# Substitutions in a minibinder against an archaeal CRISPR-associated protein

The target was a CRISPR-associated protein from Archaea.

Target sequence: MASKVYFTVTGISKWAVINGLWAAIRHKDFLPDKVVIIVTSGHENDAGEIMGWMDTLLKSRGKEAEISKVNLQEDNFAAVGKKISRLIEEEKSSGNEVALDITPGRKAIVSSAILAAREKEADHVFYLYIENLRNAARPYPMIPFHLQHFVDLQKEVWS

Starting binder: MEDFSQEIKELKLILIDYLEKYLGRDLSEDESDKEFKKLLKEEKKKNDDKNEEYSVVDYYLRQ

A model of the two together, with the target as the first chain:
């Protein structure tokens, strides 16, 4: 029985992290059974609130999800990439459907995560592109429709 | 018109929970509705690009 696993990364905005999940649900009906938040340096204090928000969001859709975090020291980007690769590989080896969300996160971390997701054949790589930076830090339901663009890079661009 | 009621419900749950924790008490359903709409209108005002912005919240406030 395949589970849906959703990986995301902390960044500057807590809203950007949950907005990626909100958009994946809205546009792809991707309701994960498991959420893994990669928490990088400087964002440890945000993780609890983001986990609570994601739990609320998924429960409102009738989904009981396992929500966990992985704390990583980001001064070694290669180590972050290796950890993400191993986590994706474990889920894929279990027969699970894996999505990586690159909506949040610093360029170096996101780049490492993308390479890991492609190498380990993640099923989806989700990206919510917001044209206006001010809107990128707002809750998803407040972002004007014409300023947001959602894509699955793995399914729609790289394949 | 698409049904965005679920996203509004989700946003309300998140924002009202934060407000209740700040106030140190639970809000009634009527209080929650009033405070939620107030928060949305204040946010729309701060980011006012009036006649060209349409979001889920904009559709909700037009009800």
């Amino acid at each position: 029985m395949a589970s849906k696993v959703y990986f995301t990364v902390t960044g500057i905005s807590k809203w950007a992290v949950i907005n990626g999940l909100w958009a994946a649900i809205r546009h792809k009906d991707f309701l994960p059974d498991k959420v893994v938040i990669i928490v990088t340096s400087g964002h440890e204090n945000d993780a609890g609130e983001i986990m609570g928000w994601m739990d609320t969001l998924l429960k409102s859709r009738g989904k009981e999800a396992e929500i966990s975090k992985v704390n990583l020291q980001e001064d070694n980007f290669a180590a972050v990439g290796k950890k993400i690769s191993r986590l994706i590989e474990e889920e894929k080896s279990s027969g699970n459907e894996v999505a990586l969300d690159i909506t949040p996160g610093r360029k170096a971390i996101v780049s490492s995560a993308i390479l890991a997701a492609r190498e380990k054949e993640a099923d989806h790589v989700f990206y919510l592109y917001i044209e206006n930076l001010r809107n990128a830090a707002r809750p998803y339901p407040m972002i004007p429709f014409h300023l947001q663009h959602f894509v699955d890079l793995q399914k729609e661009v790289w394949s | 018109m698409e049904d965005f009621s679920q996203e509004i419900k989700e946003l309300k749950l998140i924002l009202i929970d934060y407000l209740e924790k700040y106030l140190g008490r639970d809000l009634s359903e009527d209080e929650s509705d009033k405070e939620f709409k107030k928060l949305l209108k204040e946010e729309k005002k701060k980011n006012d690009d009036k006649n060209e912005e349409y979001s889920v919240v904009d559709y909700y406030l037009r009800q």

Nothing here was measured experimentally; the structures and binding effects are all computational predictions.

## 1. L11->M and L13->Q

Carrying L11->M and L13->Q in helix 1, the binder was predicted to bind about as well as the starting design, which stayed the template (the best design so far). M11 covered the same target patch as leucine, namely W22, P139, P141 and M142, and Q13 still lay against target T56. Methionine is hydrophobic and close to leucine in size, which probably made it an easy replacement.

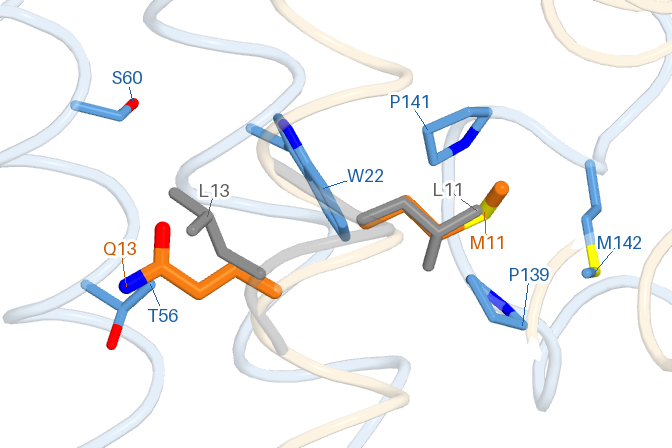
L11->M and L13->Q, with old side chains in gray, new ones in orange, and target W22, T56, S60, P139, P141 and M142 in blue. Throughout, dashed lines are the polar contacts of just the one model drawn; the text goes by what most predictions agree on, which may be fewer bonds.

## 2. E7->K and L13->F

There was reason to expect that E7->K with L13->F, both in helix 1, made binding far weaker. The mutant could not be placed reliably on the target. Binder E7 had formed salt bridges with target R26 and R61, so lysine may have been repelled, although the bulky F13 could also have contributed.

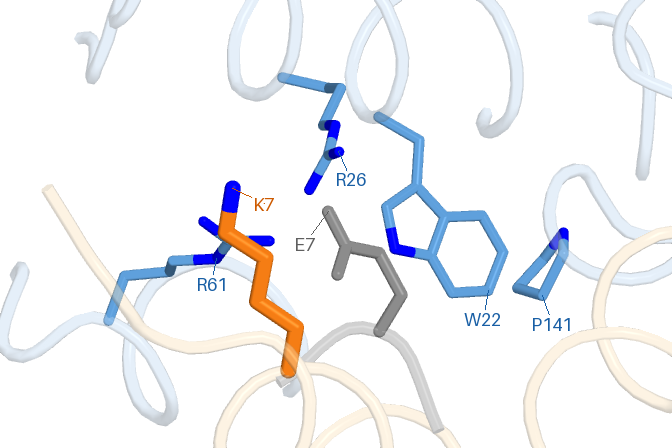
E7->K overlaid on the template's pose, near target W22, R26, R61 and P141.

## 3. E43->L and Y54->E

On this prediction, E43->L in helix 2 and Y54->E in the following loop left binding about the same, and neither was kept. L43 gave up the salt bridge to target R138 but still touched target M142. E54 lost the backbone hydrogen bond to target F145. New packing of binder E7 against target Y140 and P141 may have compensated.

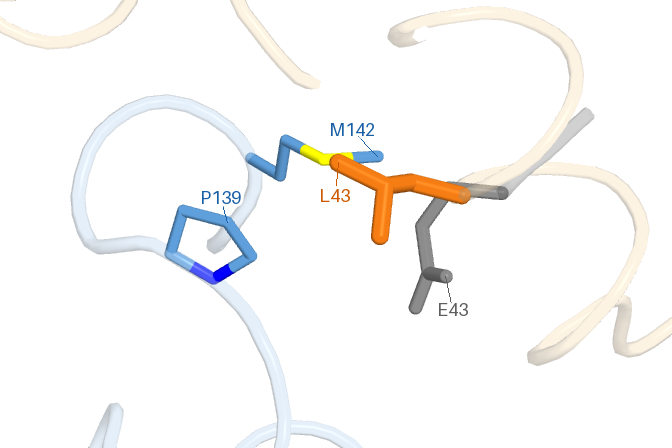
E43->L near target P139 and M142, with the old binder overlaid on the new pose.

## 4. Y18->F and E43->P

In the modelling, Y18->F with E43->P appeared to compromise binding severely, and no dependable complex emerged. Binder Y18, in helix 1, had only grazed target E49. Proline lacks the backbone NH that a helix relies on, so disruption of helix 2 was the likelier cause, though neither substitution was tested alone.

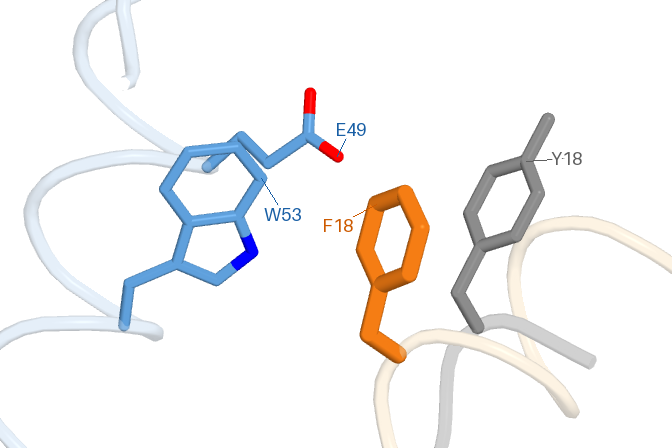
Y18->F overlaid on the template's pose, beside target E49 and W53.

## 5. I14->N and E53->V

Predicted binding for the I14->N, E53->V mutant seemed far weaker than for the template, and its position on the target was uncertain. Binder I14 in helix 1 had rested on target W15 and W53, and binder loop residue E53 on target P144. A polar amide would be costly to bury between tryptophans, which could explain the loss without ruling out a part for V53.

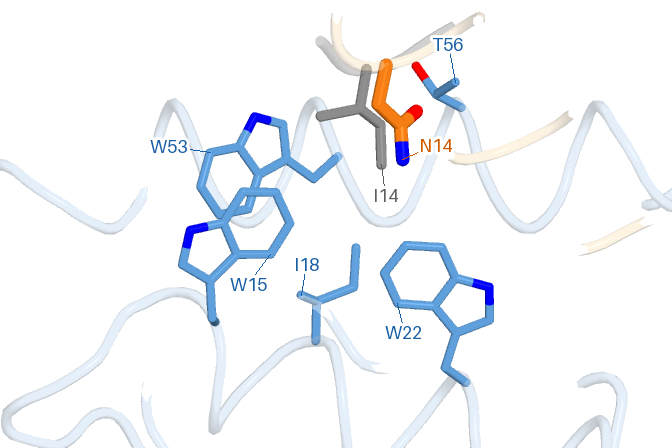
I14->N overlaid on the template's pose, among target W15, I18, W22 and W53.

## 6. E10->N

The E10->N mutant was assessed next, and its computed binding was weaker than the template's. From helix 1, E10 had made a salt bridge to target R61, hydrogen-bonded to W22 and S60, and packed against W22 and L57. N10 retained only the S60 and L57 contacts. Glutamate's charge and reach both seemed useful here.

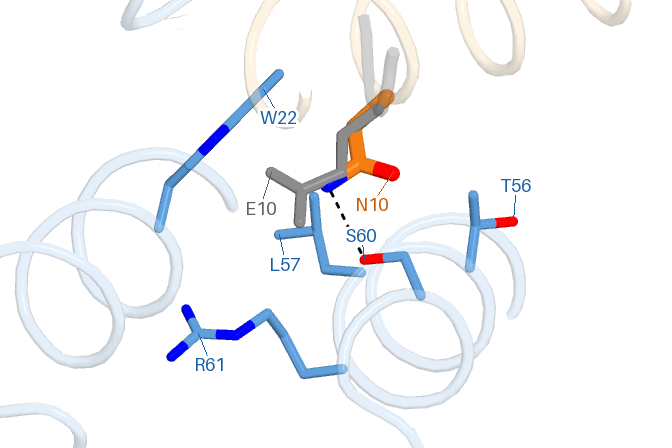
E10->N beside target W22, L57, S60 and R61.

## 7. Q6->N

Carrying Q6->N in helix 1, the binder was predicted to be no different in strength, so the template stood. The shorter amide lost its hydrogen bonding to target S60 while staying against target R61. Those bonds apparently added little, perhaps because water could satisfy the same groups.

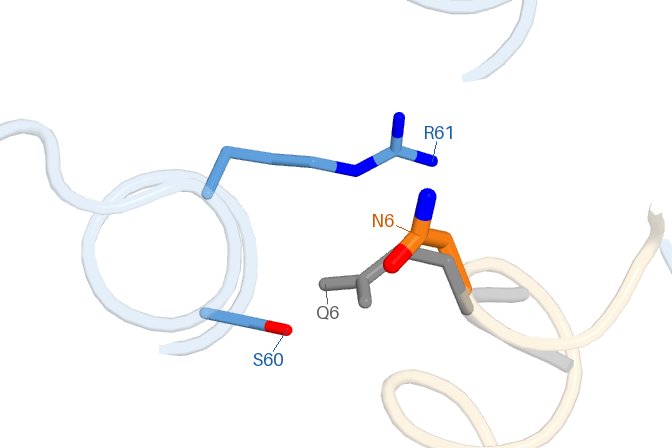
Q6->N beside target S60 and R61.

## 8. I14->V and E43->Y

There was reason to expect that I14->V with E43->Y made binding stronger, and this mutant became the template. Although smaller than isoleucine, V14 touched target I18 and W22 as well as W15 and W53, suggesting that helix 1 had settled more snugly. Y43 replaced the salt bridge to target R138 with packing and stayed against M142.

Elsewhere, binder D17 gained a hydrogen bond to target T56 and binder K21 met target E49, while binder E10 lost its bond to target S60. The credit could not be divided between the substitutions.

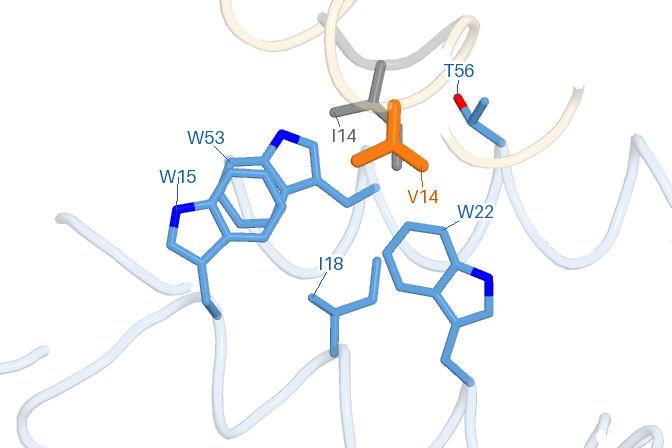
I14->V among target W15, I18, W22, W53 and T56.

## 9. L13->V and V14->T

On this prediction, L13->V with V14->T made binding far weaker. V13 rested on target T56, which leucine had only brushed in this template, but T14 lost target I18 and W53. Threonine has roughly valine's shape with a hydroxyl replacing a methyl, so polarity in a hydrophobic pocket was again a suspect. Valine's lower helix propensity at position 13 may also have hurt.

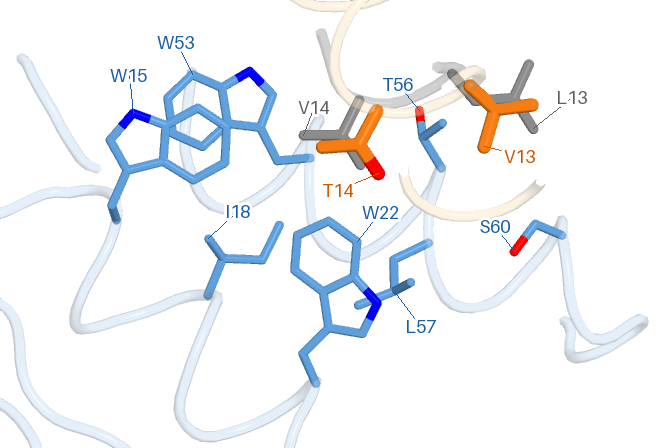
V14->T and L13->V near target W15, I18, W22, W53 and T56.

## 10. N47->Y

In the calculations, the loop substitution N47->Y appeared to compromise binding. Tyrosine lay against target R138, which asparagine had scarcely reached, and binder L11 and Y18 picked up target W22 and E49 respectively. These added contacts did not explain the decline.

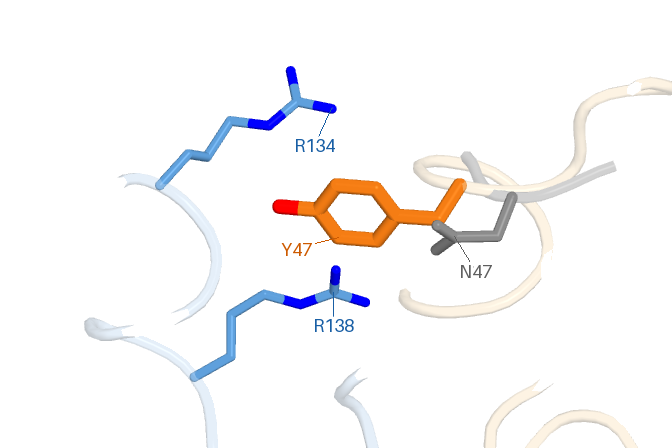
N47->Y beside target R134 and R138.

## 11. S55->T and V56->A

Computed binding strength for the S55->T, V56->A mutant seemed far lower than for the template. Binder S55, in the loop just before helix 3, had hydrogen-bonded to the backbone of target P141. T55 lost that bond, though it gained contact with target P144. A56 kept valine's backbone bond to target P141 and its contacts with P141 and F145, but offered less hydrophobic surface. Either loss could have mattered.

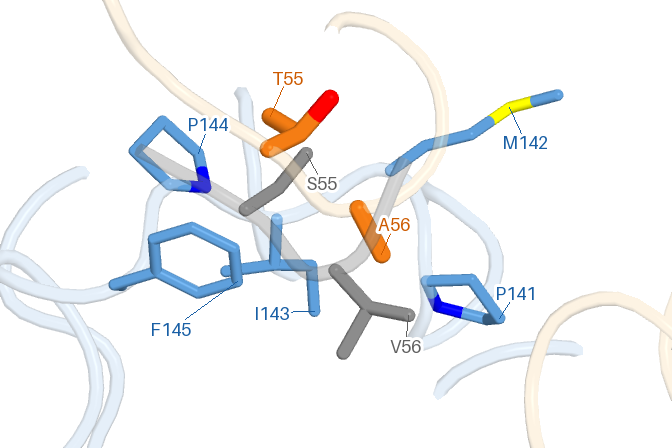
S55->T and V56->A along target P141 to F145.

## 12. F4->L and E53->K

When the F4->L, E53->K mutant was assessed, its predicted binding was stronger, and it became the template. Binder F4 in helix 1 had touched target R26 and F145, and binder E53 had touched target H146, yet neither replacement made a lasting contact.

The benefit may have come indirectly through the loop. The backbone of binder N51 now hydrogen-bonded to target H146, while binder E52 gained a hydrogen bond to target N132 and a salt bridge to R134. Which substitution was responsible remained open.

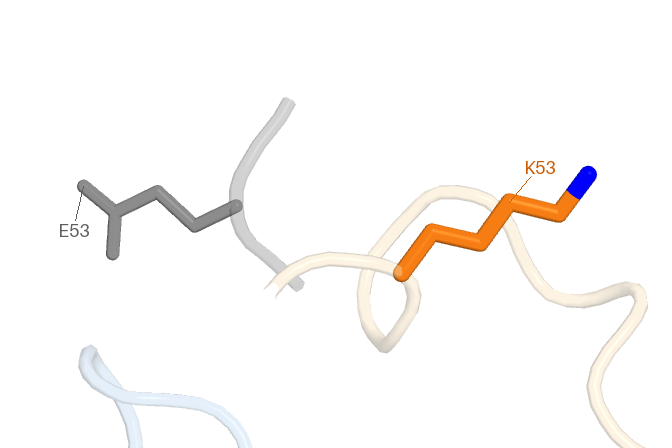
E53->K, with the old binder overlaid on the new pose and no target residue near enough to draw.

## 13. Y18->K

Carrying Y18->K in helix 1, the mutant was predicted to be a stronger binder and took over as the template. Tyrosine had been lying against target W53, whereas lysine reached both W15 and W53. Its long hydrocarbon stem can lie along tryptophan rings, and its positive charge can attract their faces, a plausible reason for the gain.

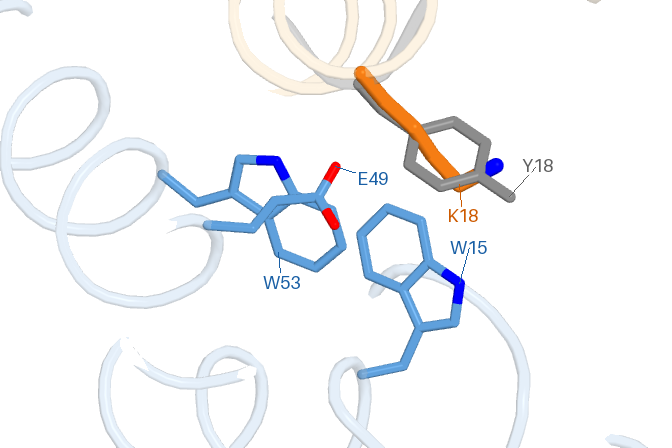
Y18->K beside target W15, E49 and W53.

## 14. L15->A and S55->Y

There was reason to expect that L15->A with S55->Y made binding far weaker, and no trustworthy bound arrangement was found. Alanine removed most of a helix 1 side chain that had rested on target W15. Tyrosine was probably too large for the spot where serine had bonded to the backbone of target P141. The two effects could not be separated.

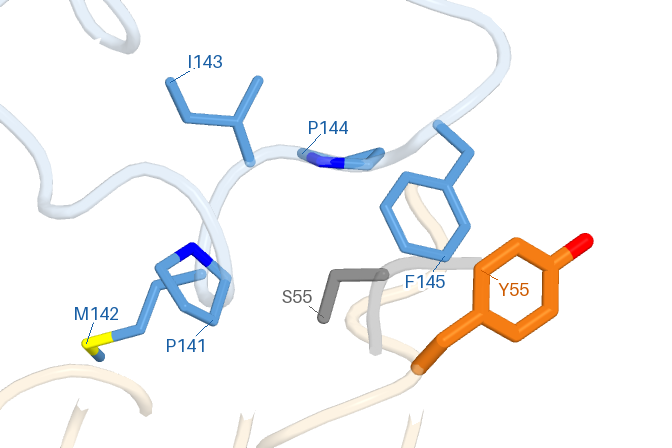
S55->Y along target P141 to F145.

## 15. N47->Y

On this prediction, N47->Y made binding weaker on the updated template too. As in mutant 10, the binder loop traded a glancing touch on target R138 for fuller packing. The contacts again offered no reason for the penalty.

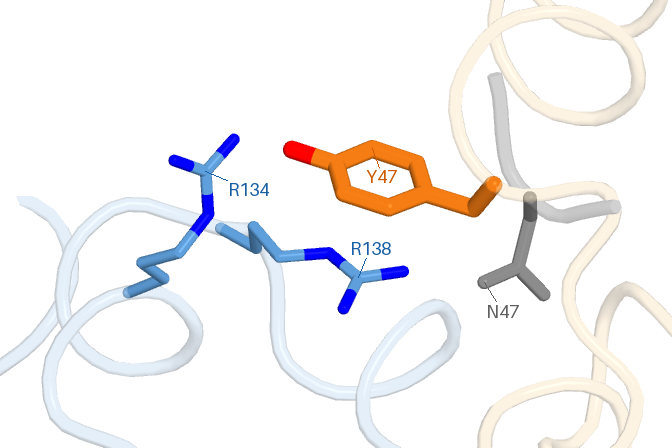
N47->Y near target R134 and R138.

## 16. L11->Y and D17->E

In the modelling, L11->Y with D17->E, both in helix 1, appeared to compromise binding badly. Y11 added target W22 to leucine's partners, and E17 reached target G52 and W53 while keeping the hydrogen bond to T56. However, binder V14 lost target W22, and binder Y59 lost target F145. One or both larger side chains may have wedged the surfaces apart.

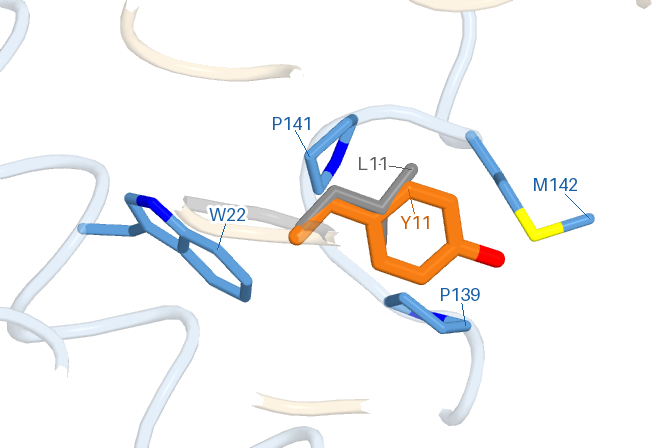
L11->Y against target W22, P139, P141 and M142.

## 17. V14->F

Predicted binding strength for the V14->F mutant seemed lower than for the template. The ring kept valine's partners and extended to target T56 and L57, but binder D17 lost its hold on T56 and binder K21 left target E49. Phenylalanine probably overfilled the pocket at the expense of contacts further along helix 1.

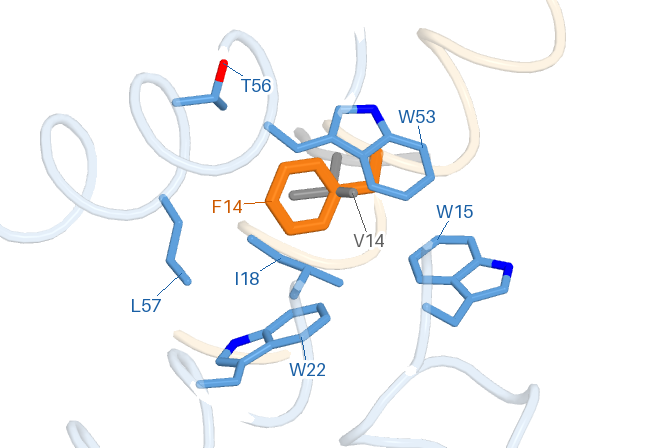
V14->F among target W15, I18, W22, W53, T56 and L57.

## The best design and what the predictions favor

Mutant 13 was the best overall. It carried F4->L, I14->V, Y18->K, E43->Y and E53->K, and was predicted to bind far better than the starting design, with a confidently modelled interface.

Final binder: MEDLSQEIKELKLVLIDKLEKYLGRDLSEDESDKEFKKLLKEYKKKNDDKNEKYSVVDYYLRQ

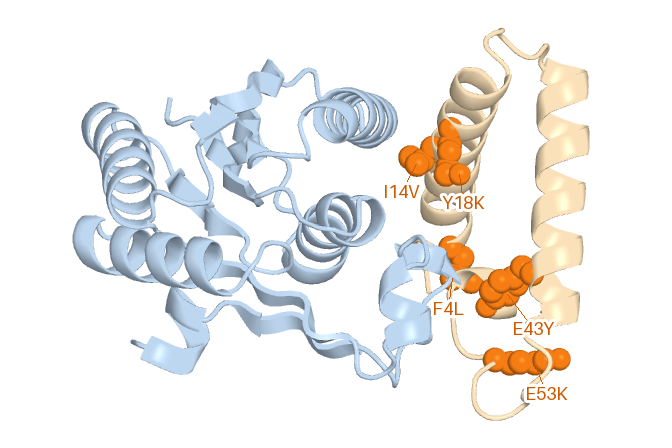
The final complex, with the target in pale blue, the binder in pale orange, and side chains that differ from the start as orange spheres.

The predictions favor a binder whose first helix fits closely against target W15, I18, W22 and W53. That calls for a compact hydrophobic residue such as valine at binder position 14, leucines at 11 and 15 (methionine was tolerated at 11), and lysine at 18 alongside the tryptophans. Around this core, they favor glutamates at binder positions 7 and 10, facing target R26 and R61, and aspartate at 17, bonding to target T56.

The other anchor is the target stretch from P141 to H146. There the favored design has a small hydrogen-bonding serine at binder position 55, backbone bonds from Y54, V56 and V57, and packing from those residues along with Y43 and Y59.

The predictions argue against phenylalanine at binder position 14, asparagine at 10 and tyrosine at 47. On the less certain evidence of paired substitutions, they also disfavor polar residues at 14, positive charge at 7, proline in helix 2, added bulk at 11, 17 or 55, and alanine at 15 or 56.